Client: My target is SecB, a chaperone in bacterial protein export: MEQIKNSEFKFLGYRISKIECIIEDNFGVMSEKINHKINIINNFDSKNSRFVEVVLDISVKTESNSFNFFLQIKGGFEGNSEMDDILFKKLSQQNAPAILFPFARSIITSYTAQANIPPIILPALNFSQSN

My starting nanobody is: QVQLVESGGGLVQAGASLRLSCAASGSTVNSPLGRMGWYRQAPGKQRELVAAIITANGNPNYADSVKGRFTISRDRAKNMVYLQMNSLKPEDTAVYYCNFLTLKNGEFEPSWGQGTQVTVSS

Where do they meet?

Consultant: Mainly along target residues F27 to H36 and A113 to P123, plus T62. The nanobody's CDR3 pairs with the target strand at E32 and I34, CDR1 and CDR2 face the N116 to P119 loop, and the framework meets the V29 loop. Numbering is sequential along each chain, with no antibody scheme. Every structure here is predicted, and every binding verdict is computed from it rather than measured.

Client: What do I54L and F108H do in the first trial?

Consultant: Predicted affinity decreases against the baseline, meaning the best design so far. In CDR3, histidine keeps the backbone bond to target E32 but loses phenylalanine's contacts with T62 and I120, perhaps being too small and polar for this largely hydrophobic patch. In CDR2, leucine trades target I117 for A113.

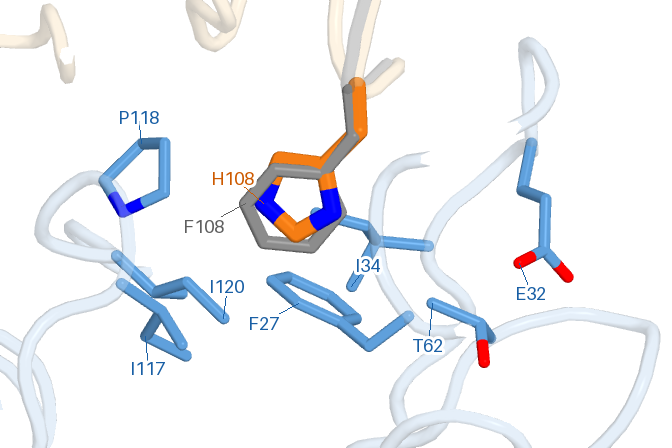
F108H beside target F27, I34, T62, P118 and I120, with the old side chain gray, the new one orange and the target blue. Only one of the repeated predictions is pictured each time, with dashes for its possible hydrogen bonds; a bond that most other predictions lack is treated as absent in the text.

Client: What about N57H, N59R and G106T?

Consultant: Predicted affinity is essentially unchanged, so the baseline stays. The CDR2 replacements lose hydrogen bonds to target A113 and N116, while binder A52 gains one to N116, possibly compensating. In CDR3, threonine preserves the backbone pairing with target I34.

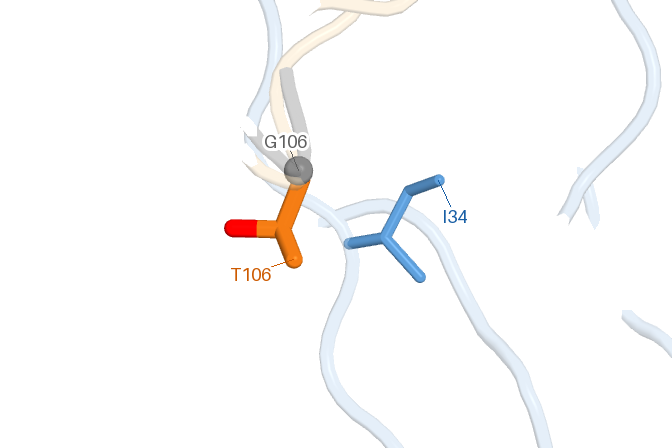
G106T beside target I34.

Client: And R35M with P110W?

Consultant: The pair underperforms badly in silico. Binder R35, in CDR1, hydrogen-bonds to the backbone of target N116, which methionine's side chain cannot replicate. P110, in CDR3, rests against target M30 and S31, where tryptophan may be too bulky. The variant cannot be placed reliably, so its contacts are unknown.

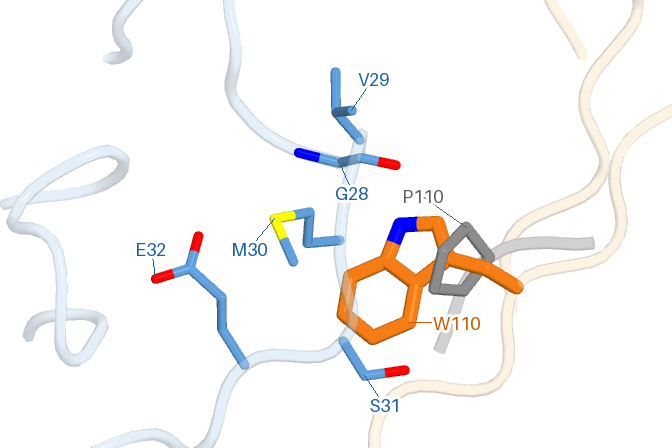
P110W laid onto the earlier design's pose, near target G28 to E32.

Client: How do N59T, F108L and P110R fare?

Consultant: They are predicted to weaken binding sharply, again with no trustworthy arrangement. The original residues meet target N116, the patch around F27, and M30 and S31, respectively. Losing the aromatic ring may matter, but its effect is not isolated.

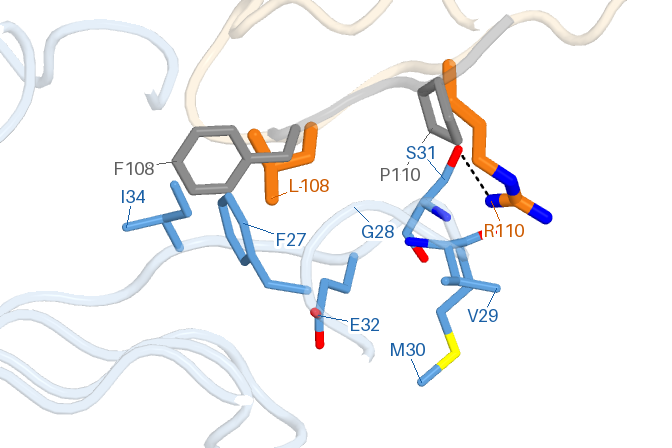
F108L and P110R with target F27 to E32 and I34.

Client: Next, L33N and E107W?

Consultant: Predicted affinity increases, and both join the baseline. In CDR3, tryptophan keeps glutamate's contacts with target E32 and K33 and adds S31, to which binder E109 now hydrogen-bonds. In CDR1, asparagine only grazes target P119, where leucine made fuller contact. Broader coverage by the ring is a plausible explanation, though either replacement could contribute.

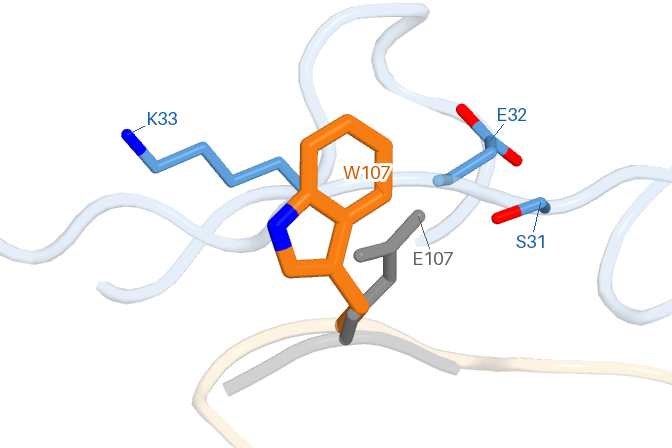
E107W alongside target S31, E32 and K33.

Client: What happens with N33Y, R35Q and G106W?

Consultant: The modelled interface deteriorates severely. Tyrosine restores contact with target P119, and tryptophan reaches I34, H36, L122 and P123, but glutamine loses arginine's bond to N116. That loss may outweigh the added surface.

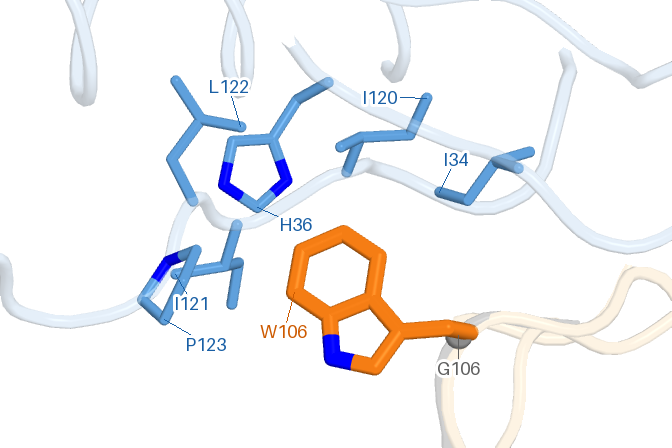
G106W near target I34, H36, L122 and P123.

Client: And T102K, L103D and E109R, all in CDR3?

Consultant: Predicted affinity decreases steeply, and no dependable complex emerges. In the baseline, T102 skims target P118, L103 lies against target I34 and I120, and E109 bonds to target S31. Placing a charged aspartate against two isoleucines is probably costly.

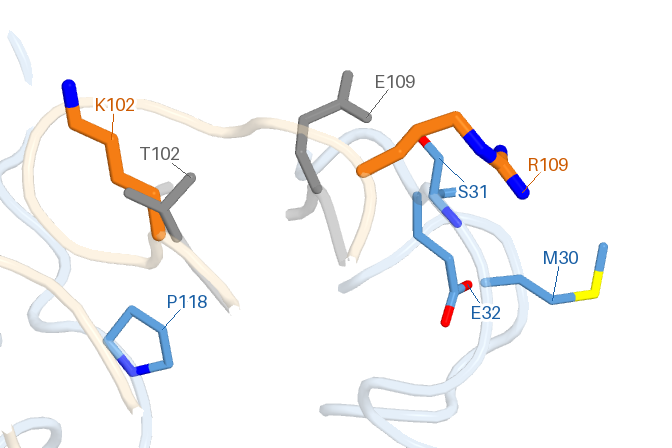
E109R and T102K laid onto the earlier design's pose, near target M30, S31, E32 and P118.

Client: How about I54L, G106M and E109L?

Consultant: This trial outperforms the baseline in silico, and all three carry forward. Methionine retains the backbone pairing and adds nonpolar contact with target I34 and P123. Binder L54 adds target A113 while keeping N116 and I117, and L109 gives up the bond to target S31. The extra hydrophobic contact may be what helps. I54L also appears in the first trial, hinting that F108H is the liability there.

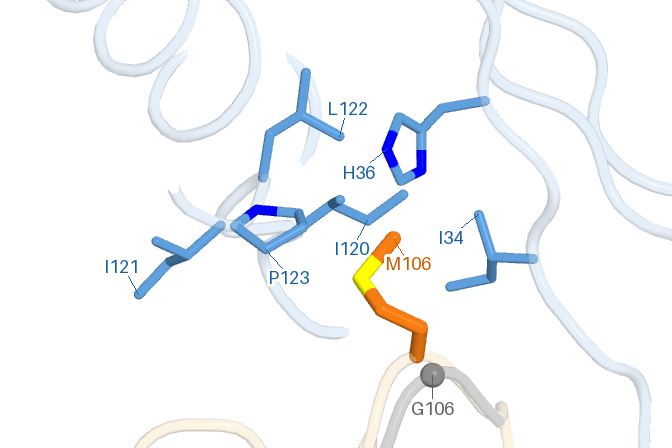
G106M with target I34, H36 and I120 to P123.

Client: What follows from M106W, L109E and P110F?

Consultant: A large decrease in predicted affinity. Tryptophan touches more of the target, and glutamate, like leucine, only brushes target S31. Phenylalanine shifts toward target F27 and G28, while framework Y39 loses its bond to F27 and binder R35 loses target P118. Bulk at 110 may dislodge these neighbours.

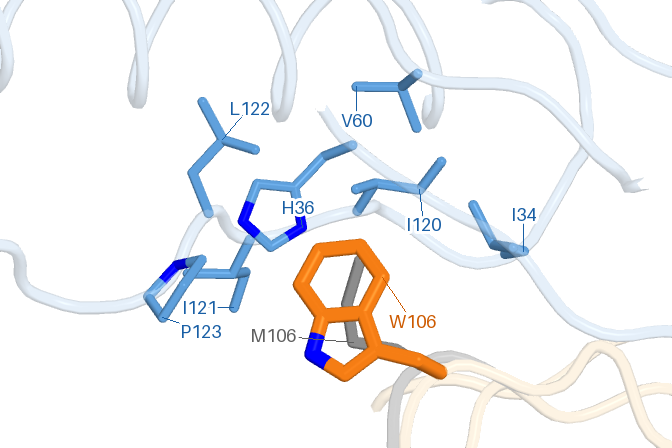
M106W among target I34, H36, I120, L122 and P123.

Client: And R35Q, L103F and M106F?

Consultant: That combination is predicted to weaken binding greatly. Both phenylalanines keep their predecessors' contacts, and F106 adds target K33. Glutamine again loses the bond to target N116, making it the likeliest cause.

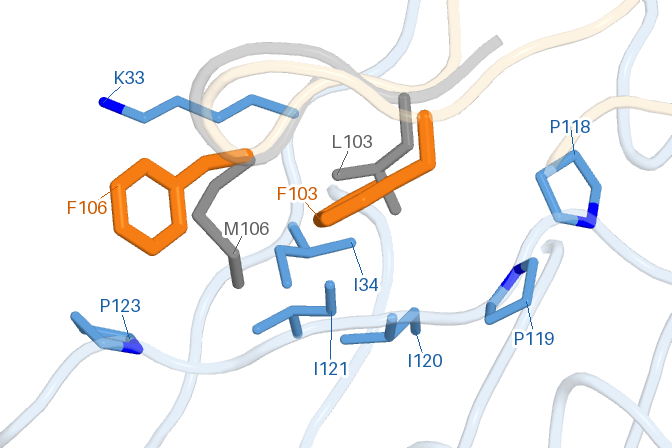
M106F and L103F near target K33, I34, I120 and P123.

Client: What of R35D, L54G and P110K?

Consultant: The modelled interface deteriorates drastically. Aspartate loses target N116, and glycine gives up A113 and I117. Lysine gains a bond to the backbone of target G28, but framework Y39 and W112 lose theirs to the same loop. The damage seems spread across both sides of the site.

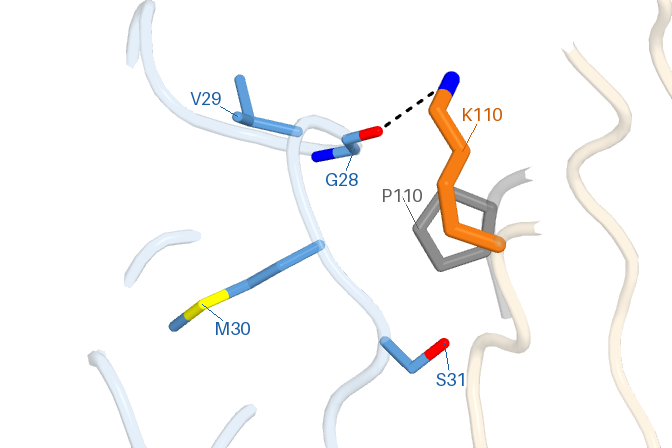
P110K beside target G28 to S31.

Client: How do A56V, P60T and P110A compare?

Consultant: The modelled interface improves, making this the baseline. Alanine keeps contact with target M30 and bonds through its backbone to S31; unlike proline, it has an amide hydrogen to donate. In CDR2, valine lightly meets target A113 and P119, threonine stays marginal, and N57 regains its bond to A113, although L54 loses target N116. The added bonds may explain the gain, but no single replacement can take the credit.

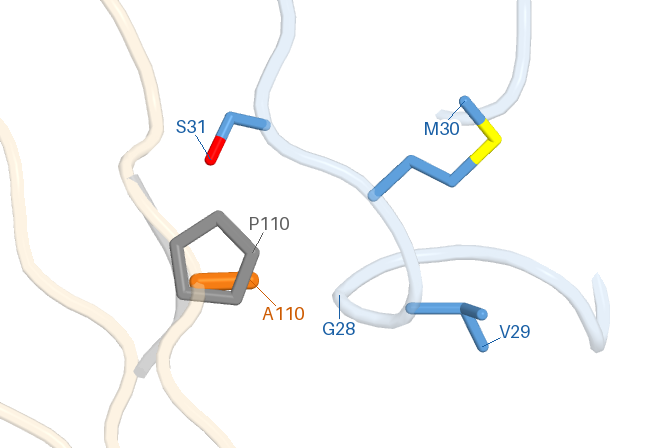
P110A beside target G28 to S31.

Client: What about the binder's own S31N, with L103F?

Consultant: Predicted affinity holds about level, and neither is kept. Binder position 31, in CDR1, makes no stable contact either way. Phenylalanine adds target P119 and I121, while binder N57 loses its bond to A113. Its apparent tolerance here suggests L103F is not behind the earlier drop alongside R35Q.

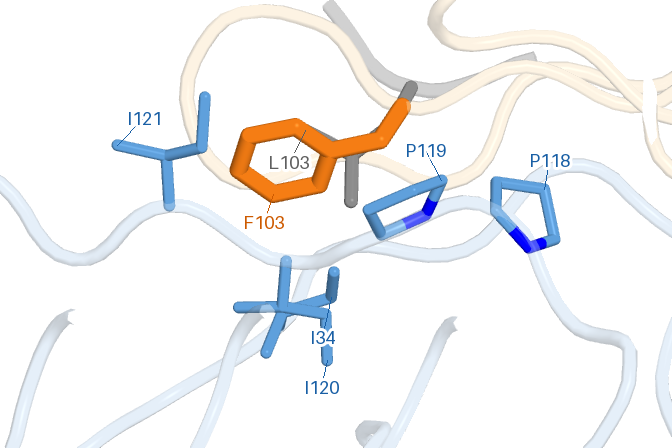
L103F with target I34 and P118 to I121.

Client: And W107H with A110M?

Consultant: They underperform by a wide margin in silico. Histidine keeps target K33 but loses S31 and E32. Methionine adds contact with target V29, while binder N57 loses its bond to A113. Reduced coverage at 107, bulk at 110, or both could be responsible.

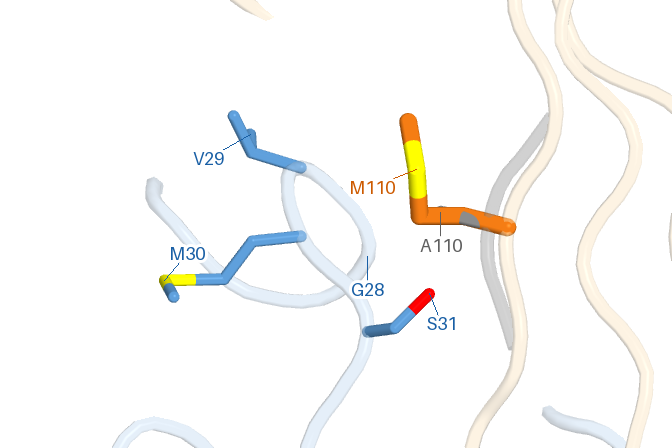
A110M beside target G28 to S31.

Client: What do L54Q and W107Y give?

Consultant: Predicted affinity decreases. Tyrosine meets the same target residues as tryptophan. Glutamine bonds to the backbone of target A113 and I117, but binder R35 and N57 lose their bonds nearby, so the new polar group may compete with established partners.

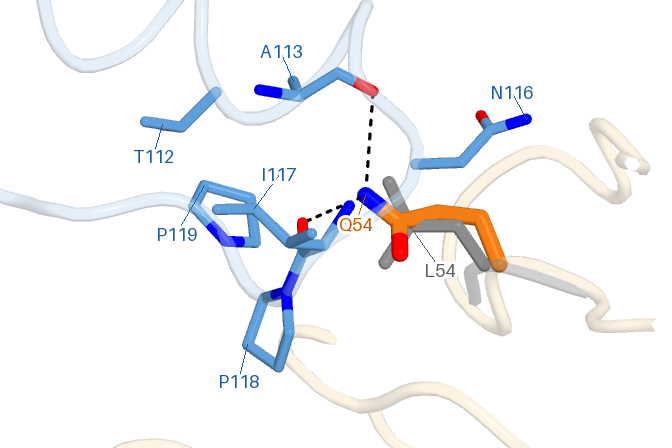
L54Q near target A113, N116 and I117.

Client: Which design comes out best overall?

Consultant: The one carrying L33N, I54L, A56V, P60T, G106M, E107W, E109L and P110A. It far outperforms the start in silico, with a confidently modelled interface: QVQLVESGGGLVQAGASLRLSCAASGSTVNSPNGRMGWYRQAPGKQRELVAAILTVNGNTNYADSVKGRFTISRDRAKNMVYLQMNSLKPEDTAVYYCNFLTLKNMWFLASWGQGTQVTVSS

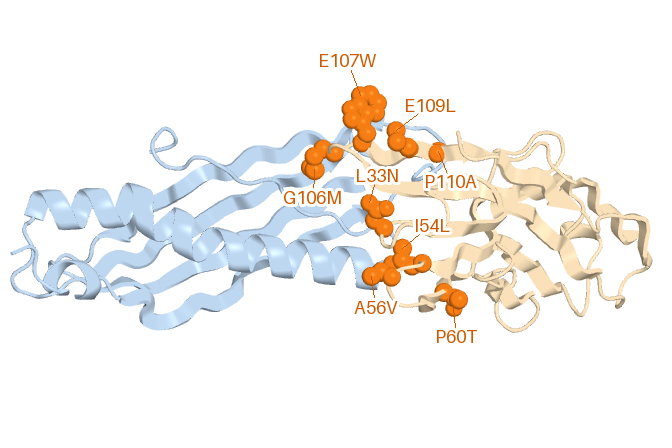
The final complex, with the target pale blue, the binder pale orange and side chains that differ from the start as orange spheres.

Client: So what does SecB want from a binder?

Consultant: The predictions favor a CDR3 whose backbone bonds to target S31, E32 and I34 while hydrophobic side chains cover the surroundings: leucine or phenylalanine at 103, methionine at 106, tryptophan at 107 and phenylalanine at 108, with a small alanine at 110. They also favor an aliphatic residue at 54, and keeping binder R35, Y39 and W112 bonded to the target backbone.

They disfavor replacing R35, putting large residues at 110, and probably polar or charged ones at 54, 103 or 108. Extra contact alone, as with tryptophan at 106, is no guarantee of a predicted gain. Since every trial combines replacements, these preferences remain inferences.